# Substitutions in a minibinder against holo-[acyl-carrier-protein] synthase

Our starting design is a 93-residue minibinder that lays helices and strands against the sheet of bacterial holo-[acyl-carrier-protein] synthase.

The target: MILGAGIDIVEISRMERALQRQGERLRRRLFTPRERRACAGRRREAAGLALRFAAKEAGMKAVGTGWGQGVRWHDFETLETPEGLRLEVAGRALELMRAGGFGRAWLATSLTRTHALAQVVLEAAAERAAEA

The starting binder: MSKGKVKLEVVDKKGDFYIIKIRFSGLGLEEIRKFLRKILKILIESGKLSYESLKKKMEEQTVDVEEEDGDLVVVFRFKDKEDAEKVKKAFSQ

The two are predicted to dock like this:
């Protein structure tokens, strides 16, 4: 059962300009330490961060309650795995989703030279399955 | 206000995928986001899927973005023909 879904697209140059204007303050406000480390020092740092920001926006849309419920940027964290990028949900966002029967999040991403796209689907927990 | 266009470019089955391209010309990014969210809602509204069916769908479908001649093109690739038909129907309505 699908609890919610969201999709967002971000212009990489806009992220780049925002990072230039605000520097480390913006990075810390939007991105977790793990997300910042994953992108730091790479040739396309702004693209990596734009992709993660698109995932946060898509996750926010999927939850559907928005900022008025205490959800923060760090509640949505994109992590690298051998199979690609994975979205982890934490904090207030997780609390709200668990009230709806949350099981797991699915993330799909696309990155070009100019734009980052992310799609998030929130799935309900299986009724009979317990996860270890 | 700029008068933008959304154009559906259906590509017949290529390999194991049914491919639908959506071209956005002269639209602001927020307008594009809103359109994509409508498409996404249609794709998942059918969905009291078992856990295994949803997992398979999410692993087998892709969504990509390309830029062509200043236009954004969002490319959906479906293994399930019905999902491609849902997107096509959304454009006819």
């Amino acid at each position: 059962m699908i609890l919610g879904a969201g999709i967002d697209i971000v212009e990489i140059s806009r992220m780049e300009r925002a990072l230039q204007r605000q520097g480390e303050r913006l990075r810390r406000r939007l991105f977790t330490p793990r997300e910042r480390r994953a992108c730091a020092g790479r040739r396309r740092e702004a693209a990596g961060l734009a992709l993660r920001f698109a995932a946060k926006e898509a996750g926010m849309k999927a939850v559907g309650t928005g900022w008025g419920q205490g959800v923060r940027w760090h509640d949505f964290e994109t992590l690298e795995t051998p199979e690609g990028l994975r979205l982890e949900v934490a904090g207030r966002a997780l609390e709200l989703m668990r009230a709806g029967g949350f099981g797991r999040a699915w993330l799909a991403t696309s990155l070009t030279r100019t734009h980052a796209l992310a799609q998030v689907v929130l799935e309900a927990a299986a009724e009979r399955a317990a996860e270890a | 206000m700029s008068k933008g266009k959304v154009k559906l470019e259906v590509v017949d089955k290529k390999g194991d995928f049914y491919i639908i391209k959506i071209r956005f010309s002269g639209l602001g990014l927020e307008e594009i986001r809103k359109f994509l969210r409508k498409i996404l809602k249609i794709l998942i509204e059918s969905g009291k899927l078992s856990y295994e069916s949803l997992k398979k769908k999410m692993e087998e479908q892709t969504v990509d973005v390309e830029e062509e001649d200043g236009d954004l093109v969002v490319v959906f690739r479906f293994k399930d023909k019905e999902d491609a038909e849902k997107v096509k129907k959304a454009f006819s309505q």

The binder's first helix runs along target residues Ala5 to Ile9, with its Arg33 and Arg37 pairing with target Asp8. Its second helix covers target Trp106 and Val121, and its third strand hydrogen-bonds to target Ser110 and Thr114.

Every structure and binding change here is computed, and none is confirmed by measurement. We compare each mutant with the parent, the best design so far.

## p.Ile44Val

We begin in the binder's first helix, where Ile44 touches target Ile2 and Ala5. The variant behaves as an improved binder in the prediction and becomes the parent. Valine keeps the Ile2 contact, and binder Leu29 gains target Val10. Perhaps the shorter side chain lets the helix settle.

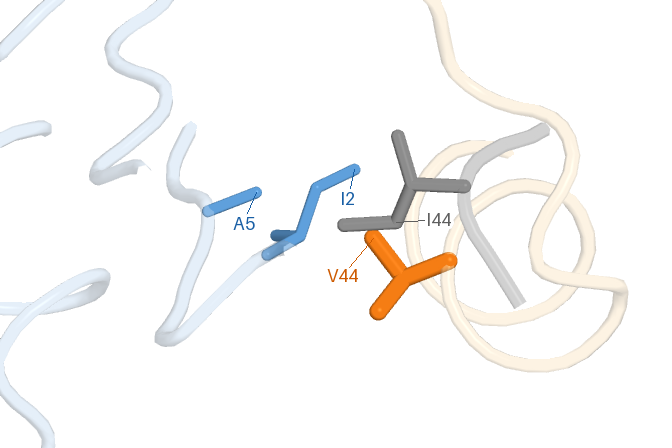
Here is p.Ile44Val by target Ile2 and Ala5, with the old side chain gray, the new one orange and target residues blue. Throughout, dashed lines are the polar contacts of just the one model drawn; the text counts only contacts that most of the models share.

## p.Arg33Glu + p.Lys56Arg + p.Val65Ser + p.Glu67Asp

Binder Arg33 pairs with target Asp8, Val65 touches target Ser110, Thr112 and Leu117, and Glu67 hydrogen-bonds to target Thr114. Lys56 has no lasting partner. These substitutions may render the binder far less potent, the model says. The pose shifts, and Glu33 reaches target Lys61 but faces Asp8's negative charge, while Ser65 keeps only a backbone hydrogen bond. Repulsion and lost packing could both contribute.

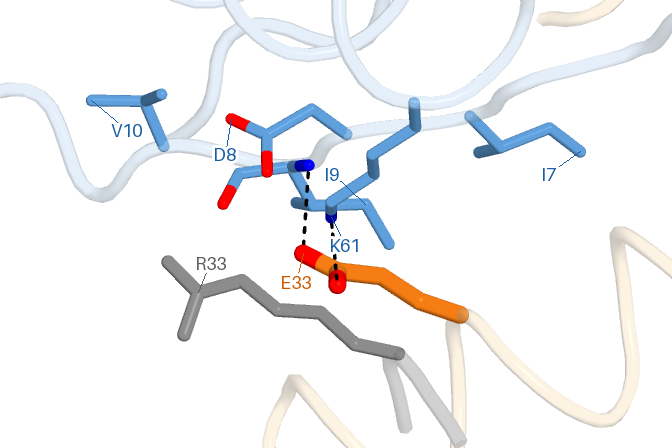
We see p.Arg33Glu with target Asp8, Ile9 and Lys61.

## p.Leu29Lys + p.Lys55Leu + p.Lys56Asp + p.Leu72Met

Binder Leu29 and Leu72 share target His115, with Leu29 also on target Ile9 and Val10. Binder Lys55 lies on target Trp106, and Lys56 is free. Swap these in and the binder ends up far weaker in the prediction, with no reliable placement. A charge in Leu29's greasy niche is one suspect.

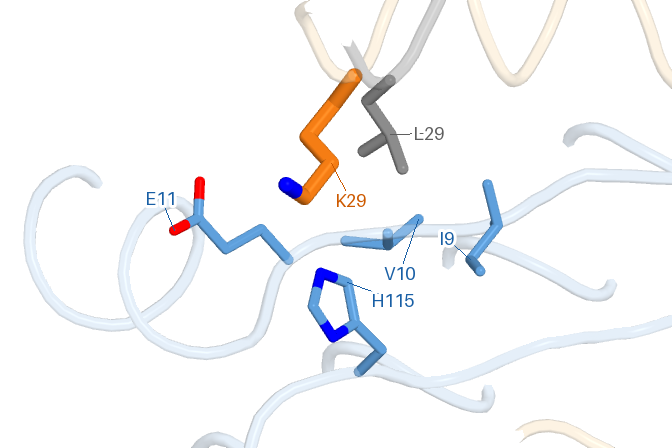
This is p.Leu29Lys near target Ile9, Val10 and His115.

## p.Arg33Phe + p.Leu40Ile + p.Lys56Met + p.Leu72Lys

Besides the binder's Arg33 salt bridge, free Lys56 and Leu72 contact, we change Leu40, which covers target Ala5, Gly6 and Ile7. Predicted affinity comes out far behind the parent's, and the docking is uncertain. Phenylalanine cannot pair with target Asp8, though we cannot single it out.

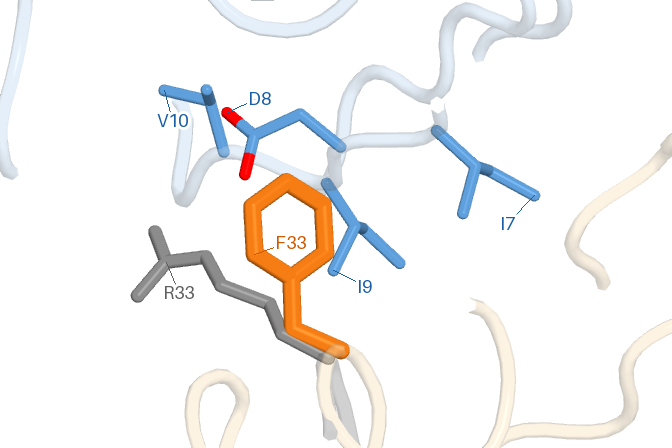
Laid onto the earlier pose, p.Arg33Phe appears beside target Asp8 and Ile9.

## p.Leu40Tyr

Now binder Leu40, over target Ala5 to Ile7, changes alone. The tyrosine form is predicted to grip far less tightly. It adds target Gln119, but binder Leu29, Leu36 and Val74 lose contacts. The ring probably props the surfaces apart.

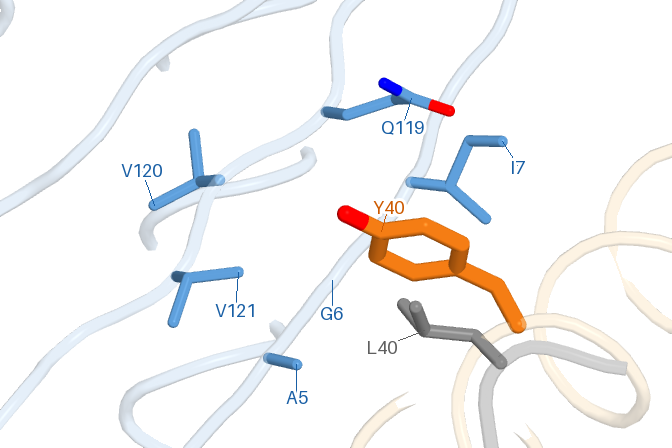
We see p.Leu40Tyr over target Ala5 to Ile7 and Gln119.

## p.Leu40Met

The same binder leucine, on the same target strand, becomes methionine. Versus the parent, this is probably a much weaker binder. Met40 reaches target Gln119 and leaves Gly6, a modest change that hardly explains so large a predicted drop.

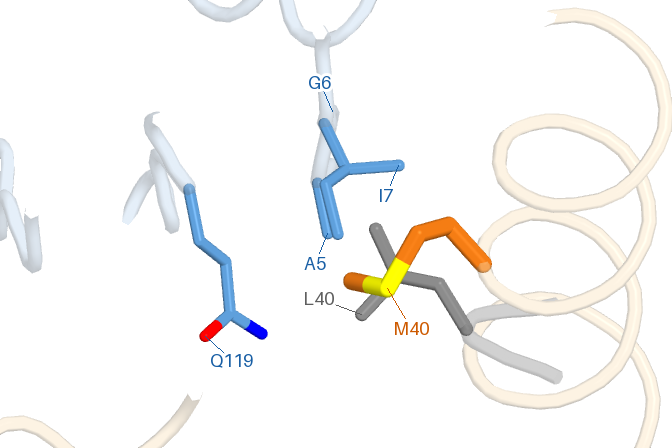
Here p.Leu40Met faces target Ala5, Gly6, Ile7 and Gln119.

## p.Tyr51Glu + p.Glu52Asp + p.Glu66Pro + p.Glu67Ile

Binder Tyr51 rests on target Trp106 and Val121, and Glu67 bonds to target Thr114. Binder Glu52 and Glu66 only graze the target. The mutant behaves as a badly compromised binder in the model, which cannot place it confidently. Losing the ring, losing the hydrogen bond or putting proline in a strand could each matter.

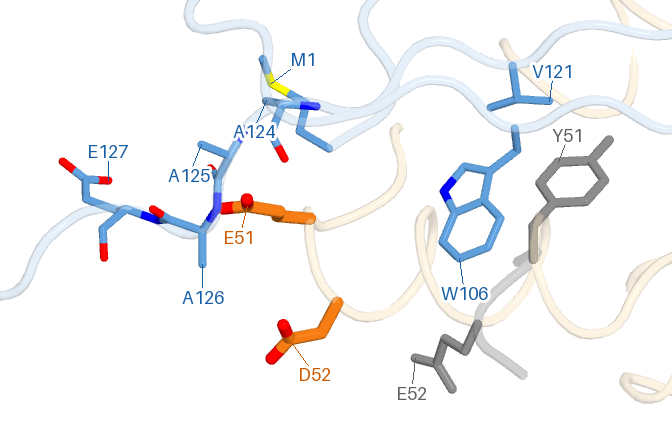
Overlaid on the earlier pose are p.Tyr51Glu + p.Glu52Asp, near target Trp106 and Val121.

## p.Leu29Ile

Binder Leu29 touches target Ile9, Val10 and His115. Isoleucine is expected to leave the binder about equally potent, so the parent stays. It keeps Ile9 and trades the others for target Glu11, suggesting that this site accepts either hydrophobic shape.

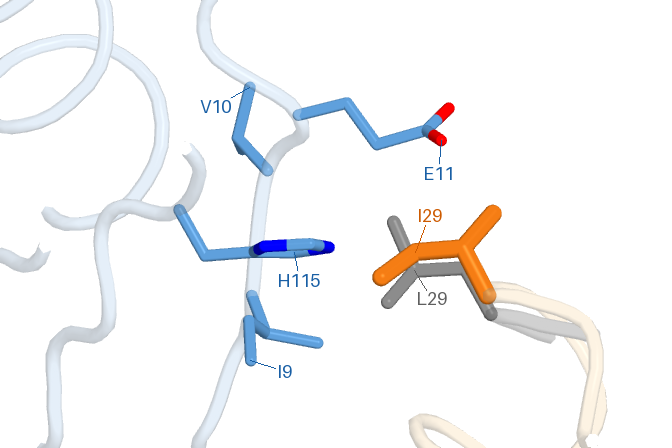
This is p.Leu29Ile among target Ile9, Val10, Glu11 and His115.

## p.Leu40Met + p.Glu52Ala + p.Val63Thr + p.Asp64Ala

Alongside binder Leu40 and peripheral Glu52, we change Val63, which touches target Leu117 and Gln119, and Asp64, which bonds to target Ser110. Swap these in and predicted binding ends up much like the parent's, so we keep the parent. Thr63 hydrogen-bonds to Gln119, Ala52 meets target Trp106, and Ala64 loses the Ser110 bond. The companions apparently offset methionine's cost.

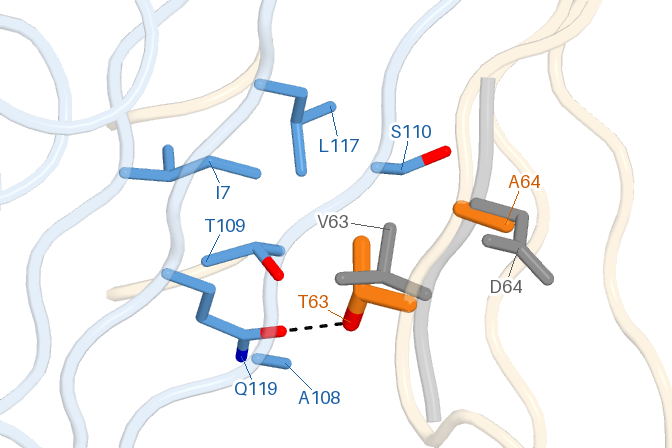
We see p.Val63Thr + p.Asp64Ala by target Ser110, Leu117 and Gln119.

## p.Leu40Ile + p.Gln61Leu + p.Glu67Met + p.Phe76Ala

Binder Leu40 and Glu67 hold their usual partners, Gln61 touches target Ala108, and Phe76 brushes target Ile7 and Gln119. Computed affinity comes out far behind, without a trustworthy pose. Methionine cannot replace Glu67's hydrogen bond, and removing Phe76's ring might loosen the binder's fold.

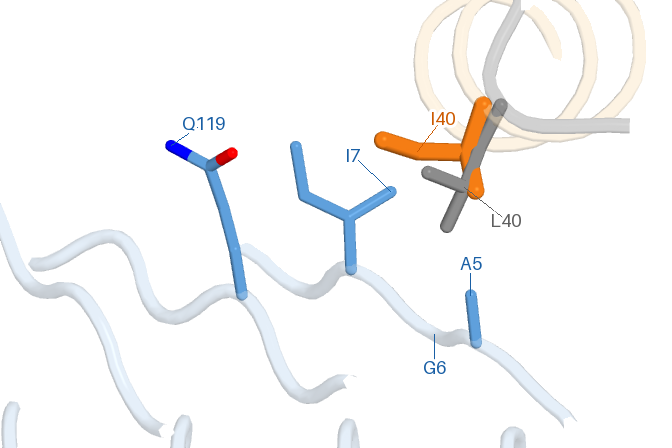
Here is p.Leu40Ile beside target Ala5 to Ile7 and Gln119.

## p.Leu27Val + p.Arg37Glu + p.Gly47Leu + p.Val65Ala

Binder Arg37 pairs with target Asp8 and bonds to Ile7's backbone, but sits near the positive target Lys61. Binder Val65 touches target Ser110, Thr112 and Leu117, while Leu27 and Gly47 make no lasting contact. This form is predicted to grip more tightly and becomes the parent.

Glu37 forms a salt bridge with Lys61, Leu47 reaches target Ile2, and Ala65 keeps Leu117 and the backbone bond to Ser110. Val27 stays out of contact. Turning repulsion into attraction is an appealing explanation, but the substitutions arrive together.

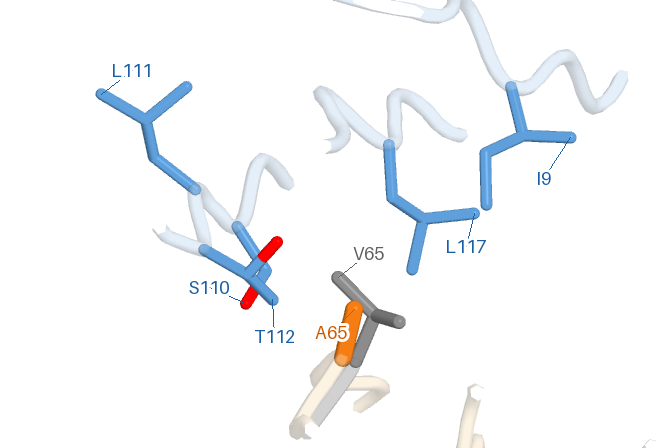
This is p.Val65Ala by target Ser110, Thr112 and Leu117.

## p.Leu36Met + p.Leu40Trp + p.Ala65Gln + p.Glu66Thr

Binder Leu36 and Leu40 share target Ile7, Ala65 touches target Leu117, and Glu66 skims target Thr112. Versus the parent, the mutant is probably far weaker, and no convincing complex emerges. Tryptophan may crowd the strand, as tyrosine seems to.

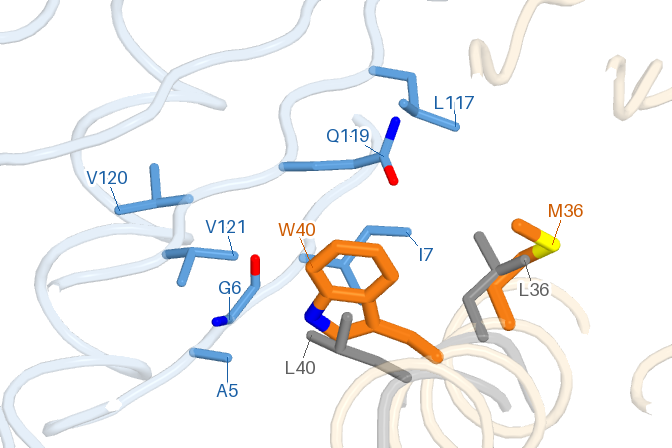
We see p.Leu36Met + p.Leu40Trp near target Ala5 to Ile7 and Gln119.

## p.Leu40Met

In this parent, binder Leu40 touches target Gln119 as well as Ala5 to Ile7. The methionine variant behaves as a compromised binder in the prediction. Gly6 contact goes again, so leucine's branched tip may fit this flat spot better.

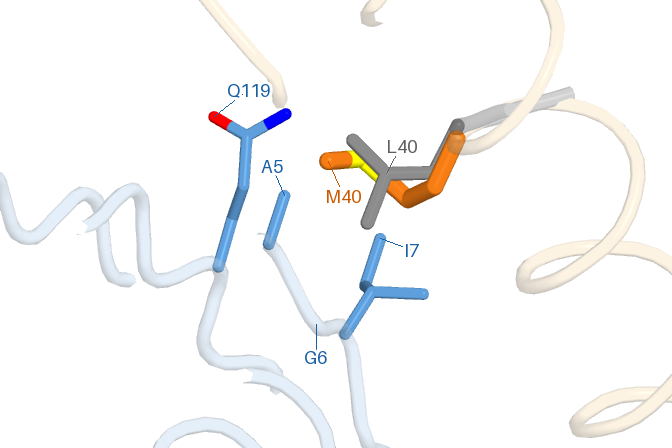
Here p.Leu40Met lies by target Ala5, Gly6, Ile7 and Gln119.

## p.Leu43Gln

Binder Leu43, in the first helix, has no steady target partner. Glutamine may render the binder less potent, by prediction, although it hydrogen-bonds to target Gln119. The contacts leave this unexplained; perhaps leucine supports the binder's own core.

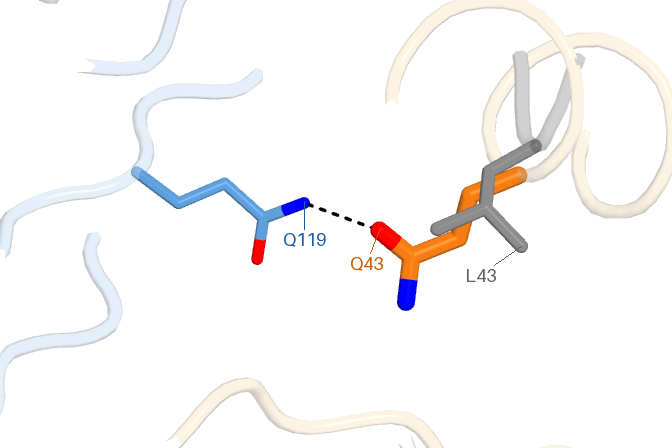
This is p.Leu43Gln with target Gln119.

## p.Glu37Gln + p.Leu40Met + p.Lys55Ile + p.Val63Thr

Binder Glu37 pairs with target Lys61, and Leu40, Lys55 and Val63 touch target Ile7, Trp106 and Leu117 respectively. Swap these in and the modelled binder ends up far weaker. Gln37 bonds to Ile7's backbone but loses the salt bridge, Thr63 bonds to target Gln119, and binder Leu47 and Lys48 leave target Ile2. The lost charge pair plausibly adds to methionine's cost.

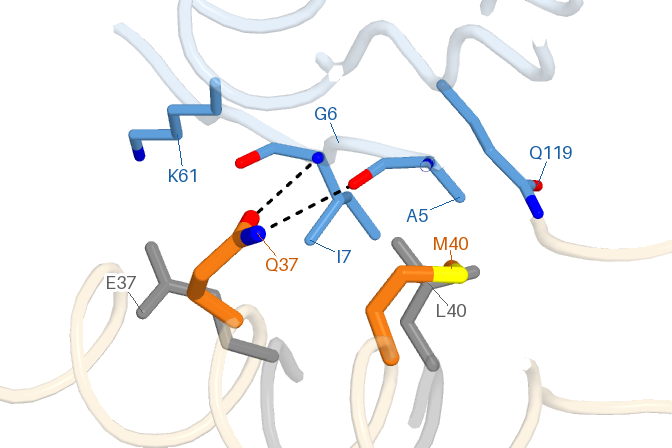
We see p.Glu37Gln + p.Leu40Met with target Ile7, Lys61 and Gln119.

## p.Leu40Asn + p.Val44Ala + p.Leu54Ile + p.Val63Asn

Binder Val44 and Leu54 touch target Ile2, while Leu40 and Val63 share target Gln119. Predicted affinity comes out far behind. Asn40 bonds to target Ala5's backbone and Ile54 adds target Trp106, but Ala44 leaves Ile2 and Asn63 loses steady contact. Thinner hydrophobic packing is a likely cause.

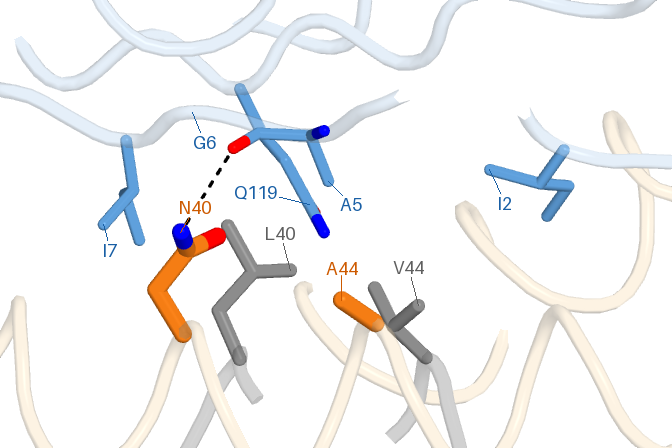
Here are p.Leu40Asn + p.Val44Ala near target Ile2 and Ala5 to Ile7.

## p.Thr62Ala

Binder Thr62 sits in a loop with no lasting target contact. The alanine form is predicted to grip more tightly and becomes the parent. Ala62 only brushes target Ala108 and Gln119, but binder Leu36 gains target Ile9, and Leu54 gains target Trp106 and Val121. A smaller residue may allow closer seating.

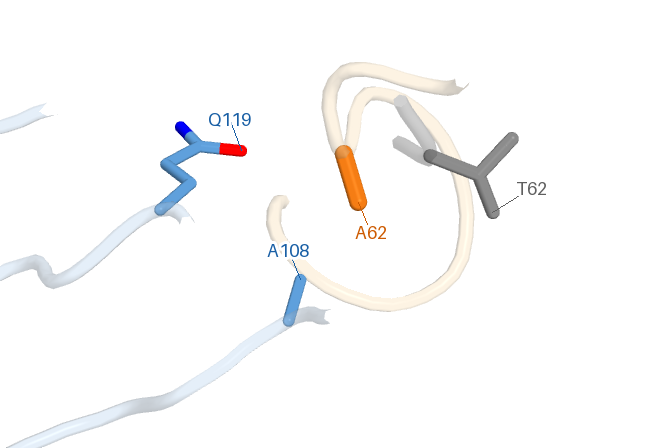
This is p.Thr62Ala beside target Ala108 and Gln119.

## p.Leu29Ile + p.Leu40Gln + p.Leu54Val + p.Val75Ile

Binder Leu29 touches target Ile9 and Glu11, Leu40 covers its usual strand, and Leu54 spans target Ile2, Trp106, Val121 and Glu123. Binder Val75 has no steady partner. The mutant is probably about as good a binder as the parent, which stays. Gln40 keeps target Ile7 and hydrogen-bonds to target Gln119, perhaps offsetting lost packing, including Val54's with Ile2 and Val121.

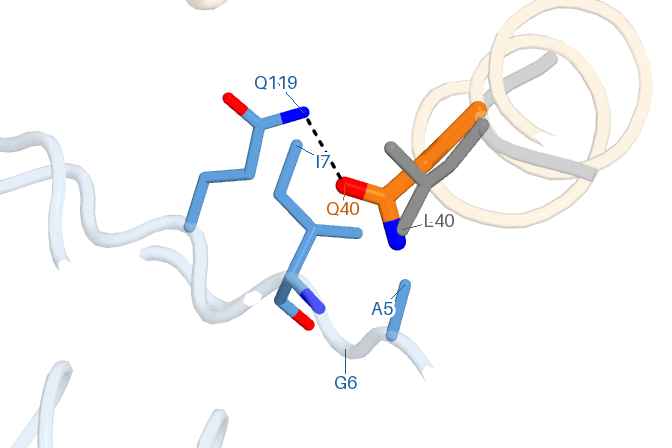
We see p.Leu40Gln by target Ala5 to Ile7 and Gln119.

## What this target wants

The best design carries p.Leu27Val + p.Arg37Glu + p.Ile44Val + p.Gly47Leu + p.Thr62Ala + p.Val65Ala. It is predicted to bind far better than the start, with a confidently modelled interface.

Its sequence: MSKGKVKLEVVDKKGDFYIIKIRFSGVGLEEIRKFLEKILKILVESLKLSYESLKKKMEEQAVDAEEEDGDLVVVFRFKDKEDAEKVKKAFSQ

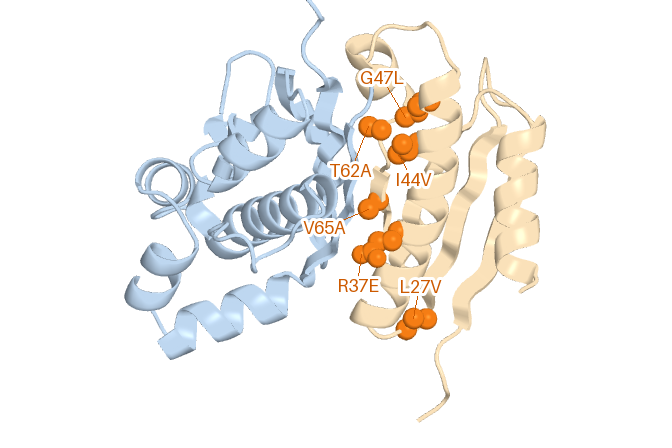
The whole complex shows the target pale blue, the binder pale orange and the changed side chains as orange spheres.

The predictions favor hydrophobic side chains of moderate size across the target's sheet. Binder positions 29, 36, 40 and 44 cover the stretch from target Ile2 to Ile9, Leu54 and Met58 cover target Trp106 and Val121, and Val63 and Val74 meet target Leu117. Leucine is the safest choice at binder position 40: single replacements lose ground, and methionine or glutamine breaks even only with other substitutions.

They also favor matched charges, with binder Arg33 against target Asp8 and Glu37 against target Lys61, although neither is tested alone. Along the binder's third strand, the best design keeps hydrogen bonds to target Ser110 and Thr114. Small residues suit binder position 62 and are accepted at 65.

The predictions argue against aromatic bulk at binder position 40, against stripping several hydrophobic contacts at once, and against assuming that a new hydrogen bond pays for the leucine it replaces.